Designing an antibody against an iron-only hydrogenase system regulator

The binder covers a largely helical surface of an iron-only hydrogenase system regulator from Bacteroidota, where lysines and aspartates lie among nonpolar side chains. All structures and outcomes here come from a structure prediction model and may not reflect real binding.

Target sequence: MRVIGILIENRDKDAIMSVQKTLTAYGCVIRTRLGVNEEFLGRPAGLVLLELTGDEIQMDLLEKDLLKLPGIILGKMVL

Starting antibody Fv: VH: EVQLQQSGAELVRPGALVKLSCKASGFTITDLYIHWVKQRPEQGLEWIGWILPDFGYTIYDPRFRGKASITADTSSNTAYLQLSSLTSEDAAVYYCATRIIPGDEPYSYWGQGTTLTVSA VL: DIQMTQSPSSLFASLGGKVTITCKASQDVKKFLAWFQHKPGKGPRLLIHYAFRLQPGIPSRFSGSGSGRDYSFSISNLEPEDIATYYCLQDLKLDTFGGGTKLEIK

Backbone model:
């Protein structure tokens, strides 16, 4: 099971919308999606948590496409 | 099927600026990553950068920062590569290429290339 | 940045023979590695993606393998139409082409 954290610094509107478009494109591997508004290092931030399931290649593609987006920090846990 | 139609050959002077175009059909440009690739004789293929047209996100190879500017116009379904301060080093064939989102096939569609000649 | 080292830079081979081209990445590219064929006067053609997945319409005599930092591309049963320059590409981060391999057939 793969869990992904996406931190969107300063809640950049364009970054948020780009992340949402990417997640929609890979919806088949997303079992759970949780959005949380947070503060990180004293600044406003958006946090999205994903529980991934299904095809590992599609999960790898999701991660690759997210990493190409500017203004995000991506963390992963494999359980 | 995506088709990429590039603008015609350009002959320009050193120090000039040129803007090359890449018009997509078959898909809306907002469903594509658009890449630009430079090909010089004897030098092989060089990745310049890409754009995600929805929001104008661009990333460049460090060697092309300050040289290249990639933009897109979603209303005309067209991406652009602007090259500034042209020198003989910029004379090349420039390709646009794309991948449909989502997918694992990088650069499955290519434009026909645009030849840029820089002459004194 | 991920650097791609492609070897050899040129090859001479016989019809019906086999050649192997290698690419080494400066870091793990997680199989996000593709192989392209480029002939003069045309745009490049994607042959293989995700290290080993053959594109539709590409003959099975083309193959790819590898993982991590080390990748290989082979053409068996060489035909005259295979005369071209071949490139690897990593597309994990800041896409990078290998230096290319010019294949000539005698």
């Amino acid at each position: 099971m793969r869990v992904i954290g996406i931190l969107i610094e300063n809640r950049d509107k364009d970054a948020i919308m780009s992340v949402q478009k990417t997640l929609t494109a890979y919806g088949c591997v997303i079992r759970t999606r949780l959005g949380v508004n947070e503060e990180f290092l004293g600044r406003p931030a958006g946090l999205v948590l994903l529980e991934l399931t299904g095809d590992e290649i599609q999960m790898d593609l999701l991660e690759k496409d997210l990493l190409k987006l500017p203004g995000i920090i991506l963390g992963k846990m494999v359980l | 099927e995506v088709q990429l139609q590039q603008s015609g050959a350009e002959l320009v002077r050193p120090g000039a600026l040129v803007k090359l175009s890449c018009k997509a059909s078959g898909f809306t440009i907002t469903d594509l990553y658009i890449h630009w690739v430079k090909q010089r004789p004897e030098q092989g293929l060089e990745w310049i950068g890409w754009i995600l047209p929805d929001f104008g996100y661009t990333i460049y190879d460090p060697r092309f920062r300050g040289k290249a500017s990639i933009t897109a116009d979603t209303s005309s379904n067209t991406a652009y590569l602007q090259l500034s301060s042209l020198t003989s080093e910029d004379a090349a064939v420039y390709y646009c290429a794309t991948r449909i989102i989502p997918g694992d096939e990088p650069y499955s569609y290519w434009g026909q290339g645009t030849t840029l000649t820089v002459s004194a | 940045d991920i650097q791609m080292t492609q070897s050899p830079s040129s090859l001479f081979a016989s019809l019906g023979g086999k050649v192997t081209i290698t690419c080494k990445a400066s870091q793990d590219v997680k199989k996000f590695l593709a192989w392209f064929q480029h002939k003069p006067g045309k745009g490049p053609r994607l042959l293989i993606h995700y290290a080993f997945r053959l594109q539709p319409g590409i003959p099975s005599r083309f193959s790819g393998s590898g993982s991590g930092r080390d990748y290989s591309f082979s053409i068996s049963n060489l035909e005259p139409e295979d005369i071209a320059t071949y490139y690897c590409l990593q597309d994990l981060k800041l896409d990078t082409f290998g230096g290319g391999t010019k294949l000539e057939i005698k």

HC and LC denote the binder's heavy and light chains, each numbered sequentially. Every variant is built on and compared with the incumbent, the best design so far.

1. Problem: In CDR-H2, HC L52 grazes target S18 and L69, while HC F55 rests on target D14, M17 and S18. What do HC L52Y and F55Y together do to binding? Solution: They are predicted to weaken it, and the starting design stays. The model cannot place the variant reliably. Added bulk and hydroxyls may crowd this patch, though neither mutation is tested alone.

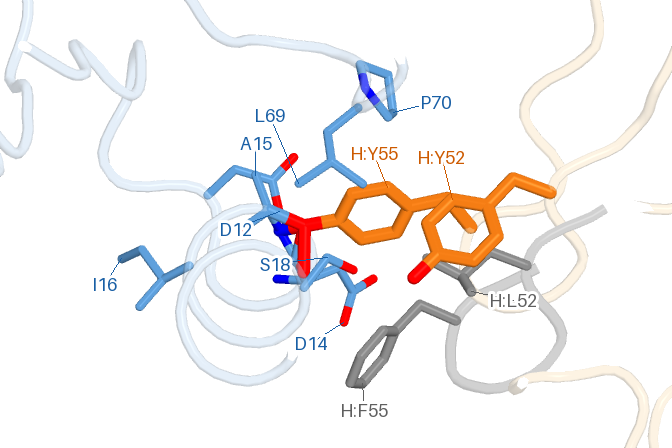
HC L52Y and F55Y near target D14, S18 and L69, with old side chains gray, new ones orange and target residues blue. In every panel, a dashed line is a polar contact in that particular model; only those that persist from model to model count as bonds in the text.

2. Problem: HC Y57, also in CDR-H2, hydrogen-bonds to the backbone of target D14 and A15 and lies against S18 and P70. Does HC Y57F, paired with HC F55Y, disrupt association? Solution: Yes, the prediction is poorer and the pose uncertain, so both are dropped. Phenylalanine lacks the hydroxyl for those backbone bonds, a plausible cost, but F55Y may contribute too.

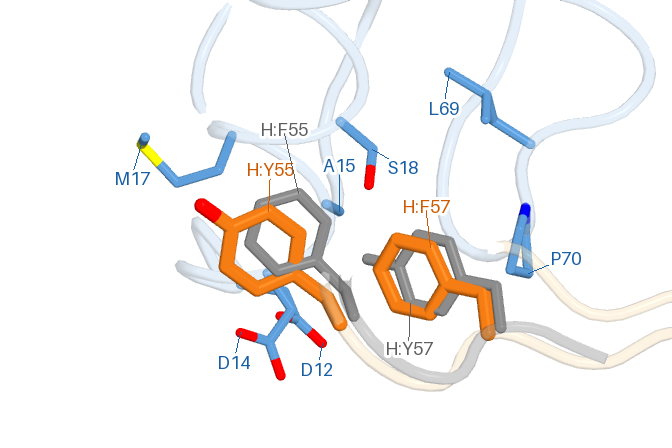
HC Y57F and F55Y beside target D14, A15, S18 and P70.

3. Problem: LC Y50 in CDR-L2 leans on target I57, and HC F55 covers target M17 and its neighbors. Should HC F55L with LC Y50F be considered a gain-of-binding variant? Solution: No, it loses predicted binding and is set aside. No dependable pose emerges. Leucine keeps the nonpolar character but may cover the helix less well than a flat ring; the share due to Y50F is unknown.

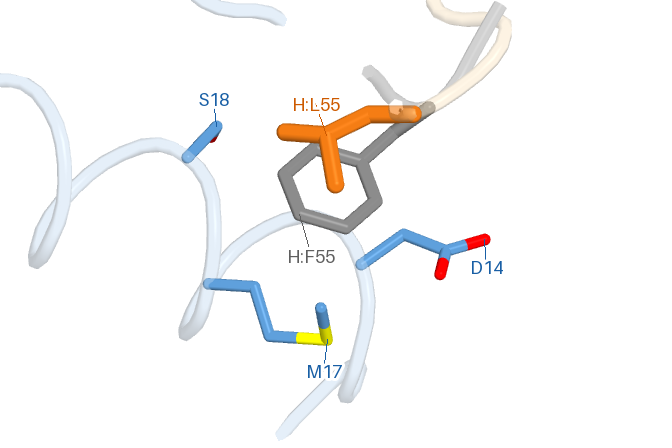
HC F55L with target D14, M17 and S18.

4. Problem: HC Y33 in CDR-H1 hydrogen-bonds to target D65, and LC F32 in CDR-L1 lies across target D60, L61 and K64. Could HC Y33K and LC F32D boost affinity? Solution: No, they likely reduce it in the model, and the incumbent stands. Although the new charges look complementary to D65 and K64, the placement is unreliable. Losing aromatic packing may outweigh any attraction, and target D60 could repel the aspartate.

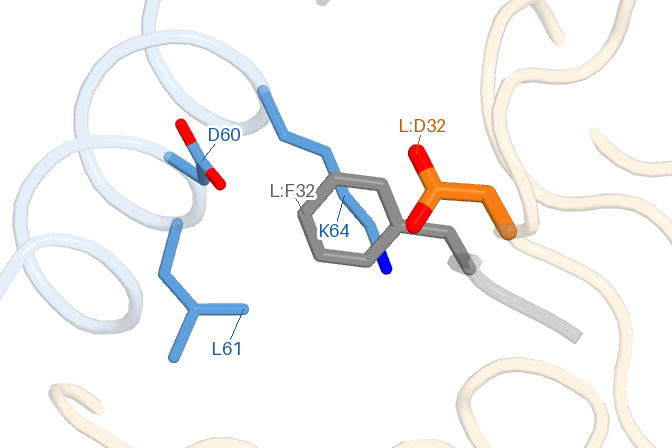
LC F32D with target D60, L61 and K64.

5. Problem: HC T30 in CDR-H1 makes a backbone hydrogen bond to target K21. LC D91 in CDR-L3 forms a salt bridge with target K64 and a backbone hydrogen bond to K68. Do HC T30D and LC D91Q weaken binding? Solution: Yes, they are expected to, and neither is kept. The pose is unresolved. Neutral glutamine cannot keep the salt bridge, which may explain the loss, though T30D is not cleared.

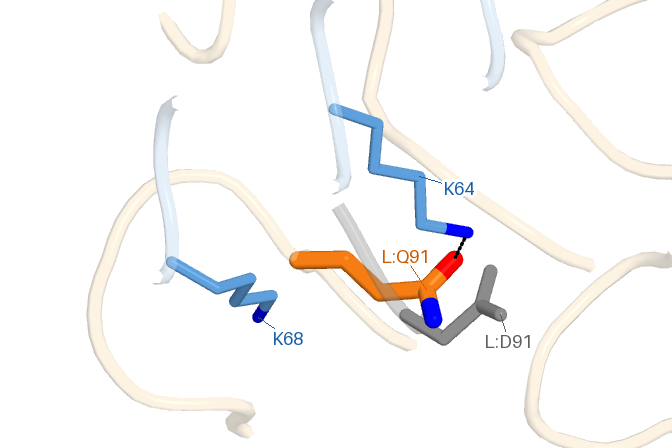
LC D91Q near target K64 and K68.

6. Problem: With HC T30 bonded to target K21 and HC F55 against target D14, M17 and S18, is the HC T30I and F55K variant expected to keep, gain or lose binding? Solution: It is likely to lose predicted binding and is discarded. The model finds no convincing arrangement. A flexible, charged lysine may replace the ring poorly, while isoleucine could disturb CDR-H1.

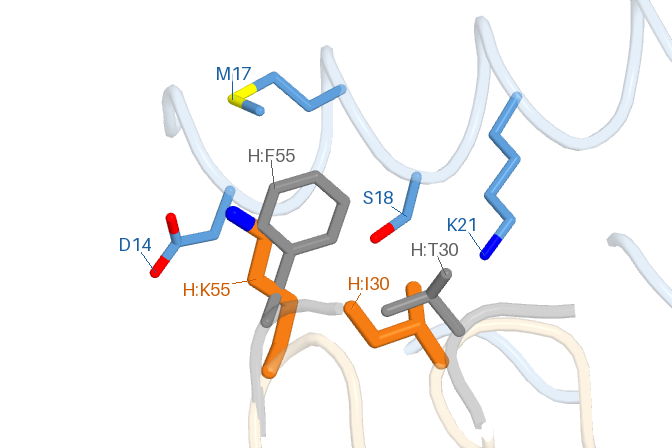
HC F55K and T30I with target D14, M17, S18 and K21.

7. Problem: LC D95 in CDR-L3 forms a salt bridge with target K68. What does LC D95F do to binding? Solution: It weakens predicted binding and is rejected. No trustworthy pose results, but this mutation stands alone, so the loss is its own. The cause could be the missing charge or a bulky ring that the loop cannot accommodate.

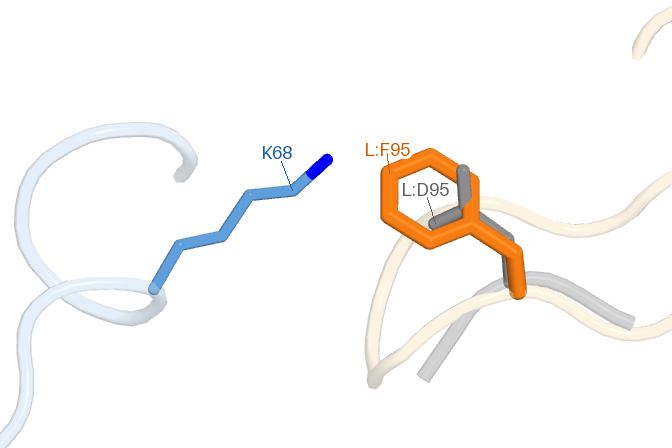
LC D95F, laid onto the earlier design's pose, beside target K68.

8. Problem: HC W50 in CDR-H2 presses against target K68, while LC R53 in CDR-L2 only brushes target I57. Do HC W50G and LC R53Y disrupt association? Solution: Yes, association is predicted to suffer, and the incumbent remains. The binder's position becomes doubtful. Glycine presumably leaves a gap where tryptophan supports the lysine's hydrocarbon stem, although R53Y may also matter.

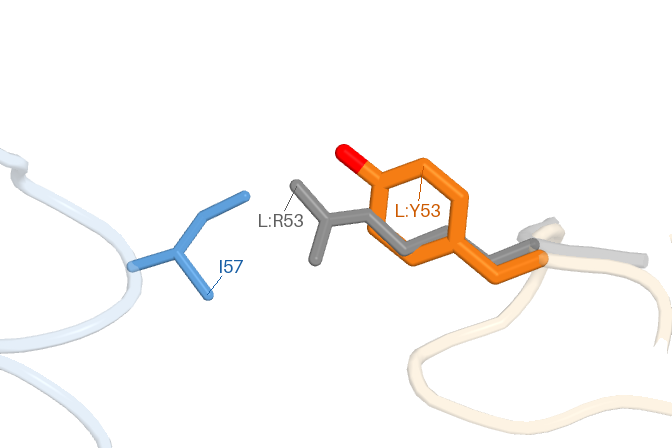
LC R53Y next to target I57.

9. Problem: In CDR-L1, LC K30 sits near the like charge of target K76, and LC F32 covers target D60, L61 and K64. Should LC K30E with F32Q be considered a gain-of-binding variant? Solution: No, it loses binding in the model and is dropped. Its pose is unclear. Any relief of repulsion may be outweighed by losing the ring, which the variant carrying F32D also lacks.

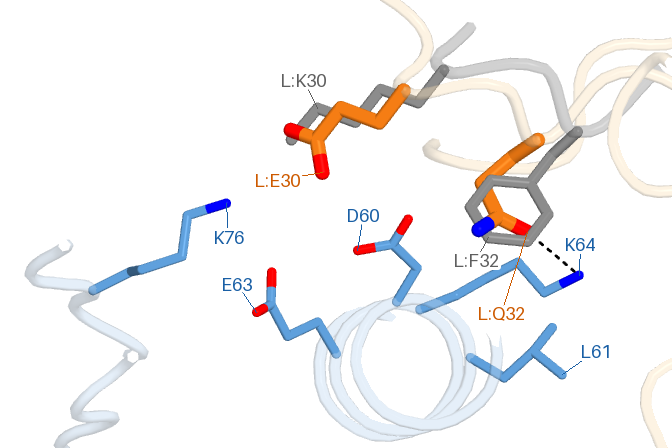
LC F32Q and K30E near target D60, L61, K64 and K76.

10. Problem: HC I101 in CDR-H3 just reaches target A25, and HC F55 sits on target D14, M17 and S18. Could HC F55H and I101V boost affinity? Solution: No, computed binding likely falls, so neither is adopted. Again the model settles on no firm pose. Histidine may be too small and polar for this spot, though valine's effect cannot be separated out.

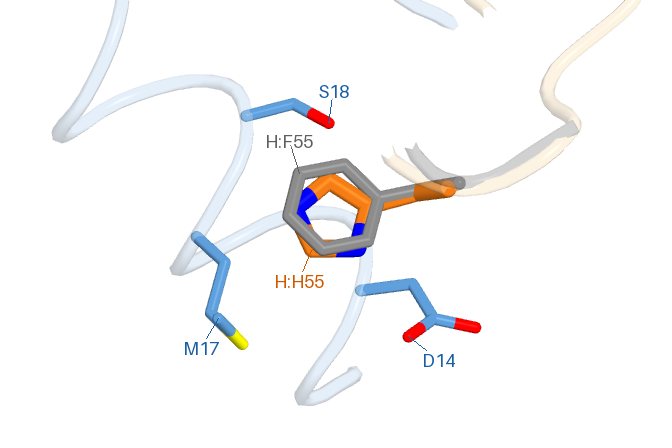
HC F55H with target D14, M17 and S18.

11. Problem: In CDR-H3, HC P102 rests on target A25 and Y26, and HC G103 skims target Y26 and L61. Do HC P102G and G103T weaken binding? Solution: No, they are predicted to strengthen it, and this variant becomes the incumbent. Both new residues touch the target only lightly. Elsewhere, HC D31 gains a salt bridge with target K21, HC R99 a hydrogen bond to target Y26, and LC D91 a backbone hydrogen bond to target K64. LC K30 no longer sits near target K76. Shifting the flexible glycine along the loop may let the binder settle better, but the credit belongs to the pair.

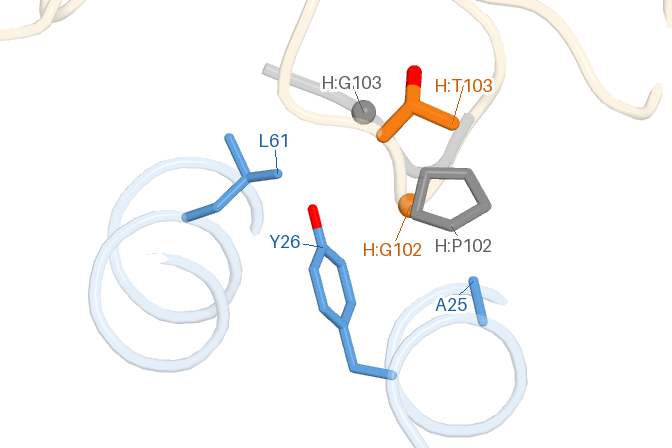
HC P102G and G103T near target A25, Y26 and L61.

12. Problem: HC L52 makes only glancing contact with target S18 and L69. Is HC L52M expected to keep, gain or lose binding? Solution: It is likely to gain predicted binding and is carried forward. Methionine also reaches lightly to target K21 and T22, and HC Y57 trades packing on target D14 for L69. A slender, flexible chain may fit where a rigid tyrosine might not. The gain comes despite LC D91 and D95 losing their bonds to target K68, so the D95 salt bridge appears dispensable here.

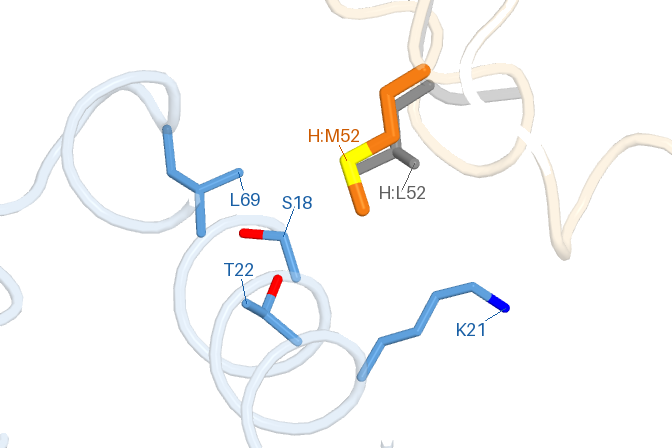
HC L52M among target S18, K21, T22 and L69.

13. Problem: HC Y57 bonds to the backbone of target D14 and covers S18, L69 and P70. HC R99 in CDR-H3 pairs with target D65, hydrogen-bonds to Y26 and touches L61. What do HC Y57A and R99K do to binding? Solution: They greatly weaken predicted binding, and the incumbent stays. Alanine retains only the P70 contact; lysine keeps the D65 salt bridge but loses Y26 and L61. Preserving charge apparently cannot offset the lost packing and hydrogen bonds, though either mutation could dominate.

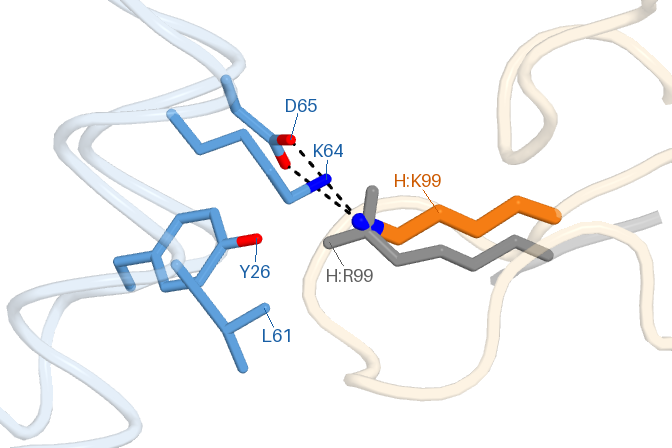
HC R99K with target Y26, L61, K64 and D65.

14. Problem: LC Y50 lies against target I57. Does LC Y50N disrupt association? Solution: No, predicted association is about the same, and the incumbent is retained. The smaller asparagine scarcely reaches I57, suggesting that the ring adds little here.

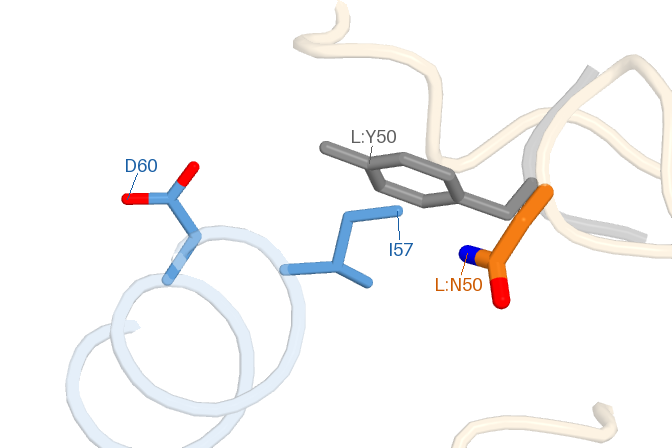
LC Y50N near target I57 and D60.

15. Problem: HC D54 in CDR-H2 forms a salt bridge with target K21, and LC Y50 still meets target I57. Should HC D54E with LC Y50N be considered a gain-of-binding variant? Solution: Yes, it gains predicted binding, and both mutations are kept. Glutamate preserves the salt bridge, while asparagine only grazes I57. Since Y50N alone is neutral, D54E is the likelier cause. Its extra reach may suit K21, but the contacts do not explain the gain.

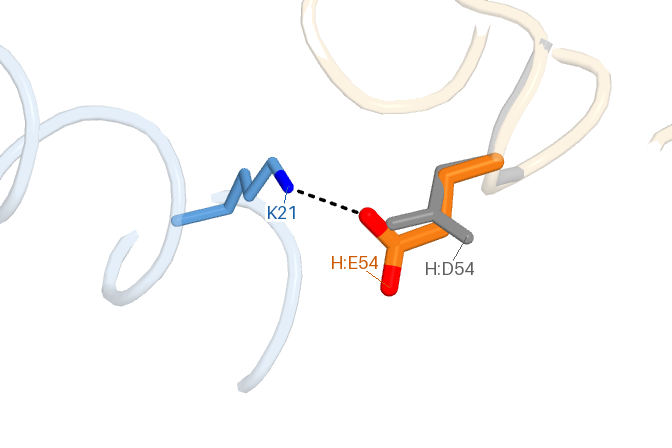
HC D54E beside target K21.

The best design carries HC L52M, D54E, P102G and G103T with LC Y50N. Its predicted binding is far better than the start's, although confidence in the modelled interface is only moderate.

Final sequences: VH: EVQLQQSGAELVRPGALVKLSCKASGFTITDLYIHWVKQRPEQGLEWIGWIMPEFGYTIYDPRFRGKASITADTSSNTAYLQLSSLTSEDAAVYYCATRIIGTDEPYSYWGQGTTLTVSA VL: DIQMTQSPSSLFASLGGKVTITCKASQDVKKFLAWFQHKPGKGPRLLIHNAFRLQPGIPSRFSGSGSGRDYSFSISNLEPEDIATYYCLQDLKLDTFGGGTKLEIK

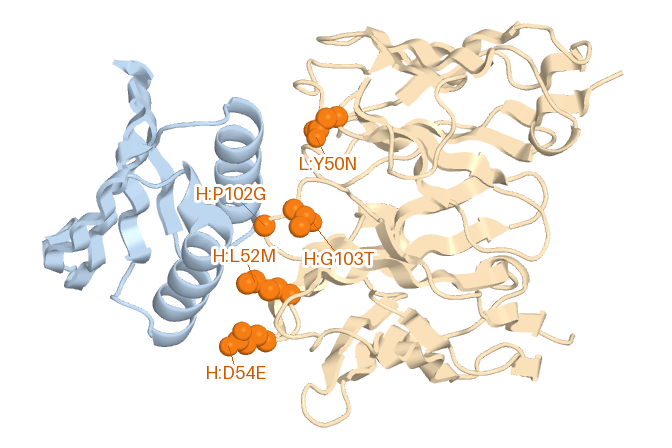
The final complex, with the target pale blue, the binder pale orange and side chains that differ from the start as orange spheres.

What does this target want? The predictions favor acidic partners for its lysines: HC D31 and E54 for K21, and LC D91 for K64. Target D65 pairs with HC R99 and Y33. Aromatic side chains supply much of the packing: HC F55 on target M17, S18 and K21, HC W50 on target K68, and LC F32 on target D60, L61 and K64. HC Y57 both covers target L69 and P70 and bonds to the backbone of D14 and A15. Flexible methionine suits HC 52, glycine followed by threonine suits HC 102 and 103, and LC 50 can do without a ring.

The predictions argue against phenylalanine at LC 95 and against replacing the central aromatics, even with charges that look complementary. That second caution is less certain position by position, because those replacements all come with another mutation.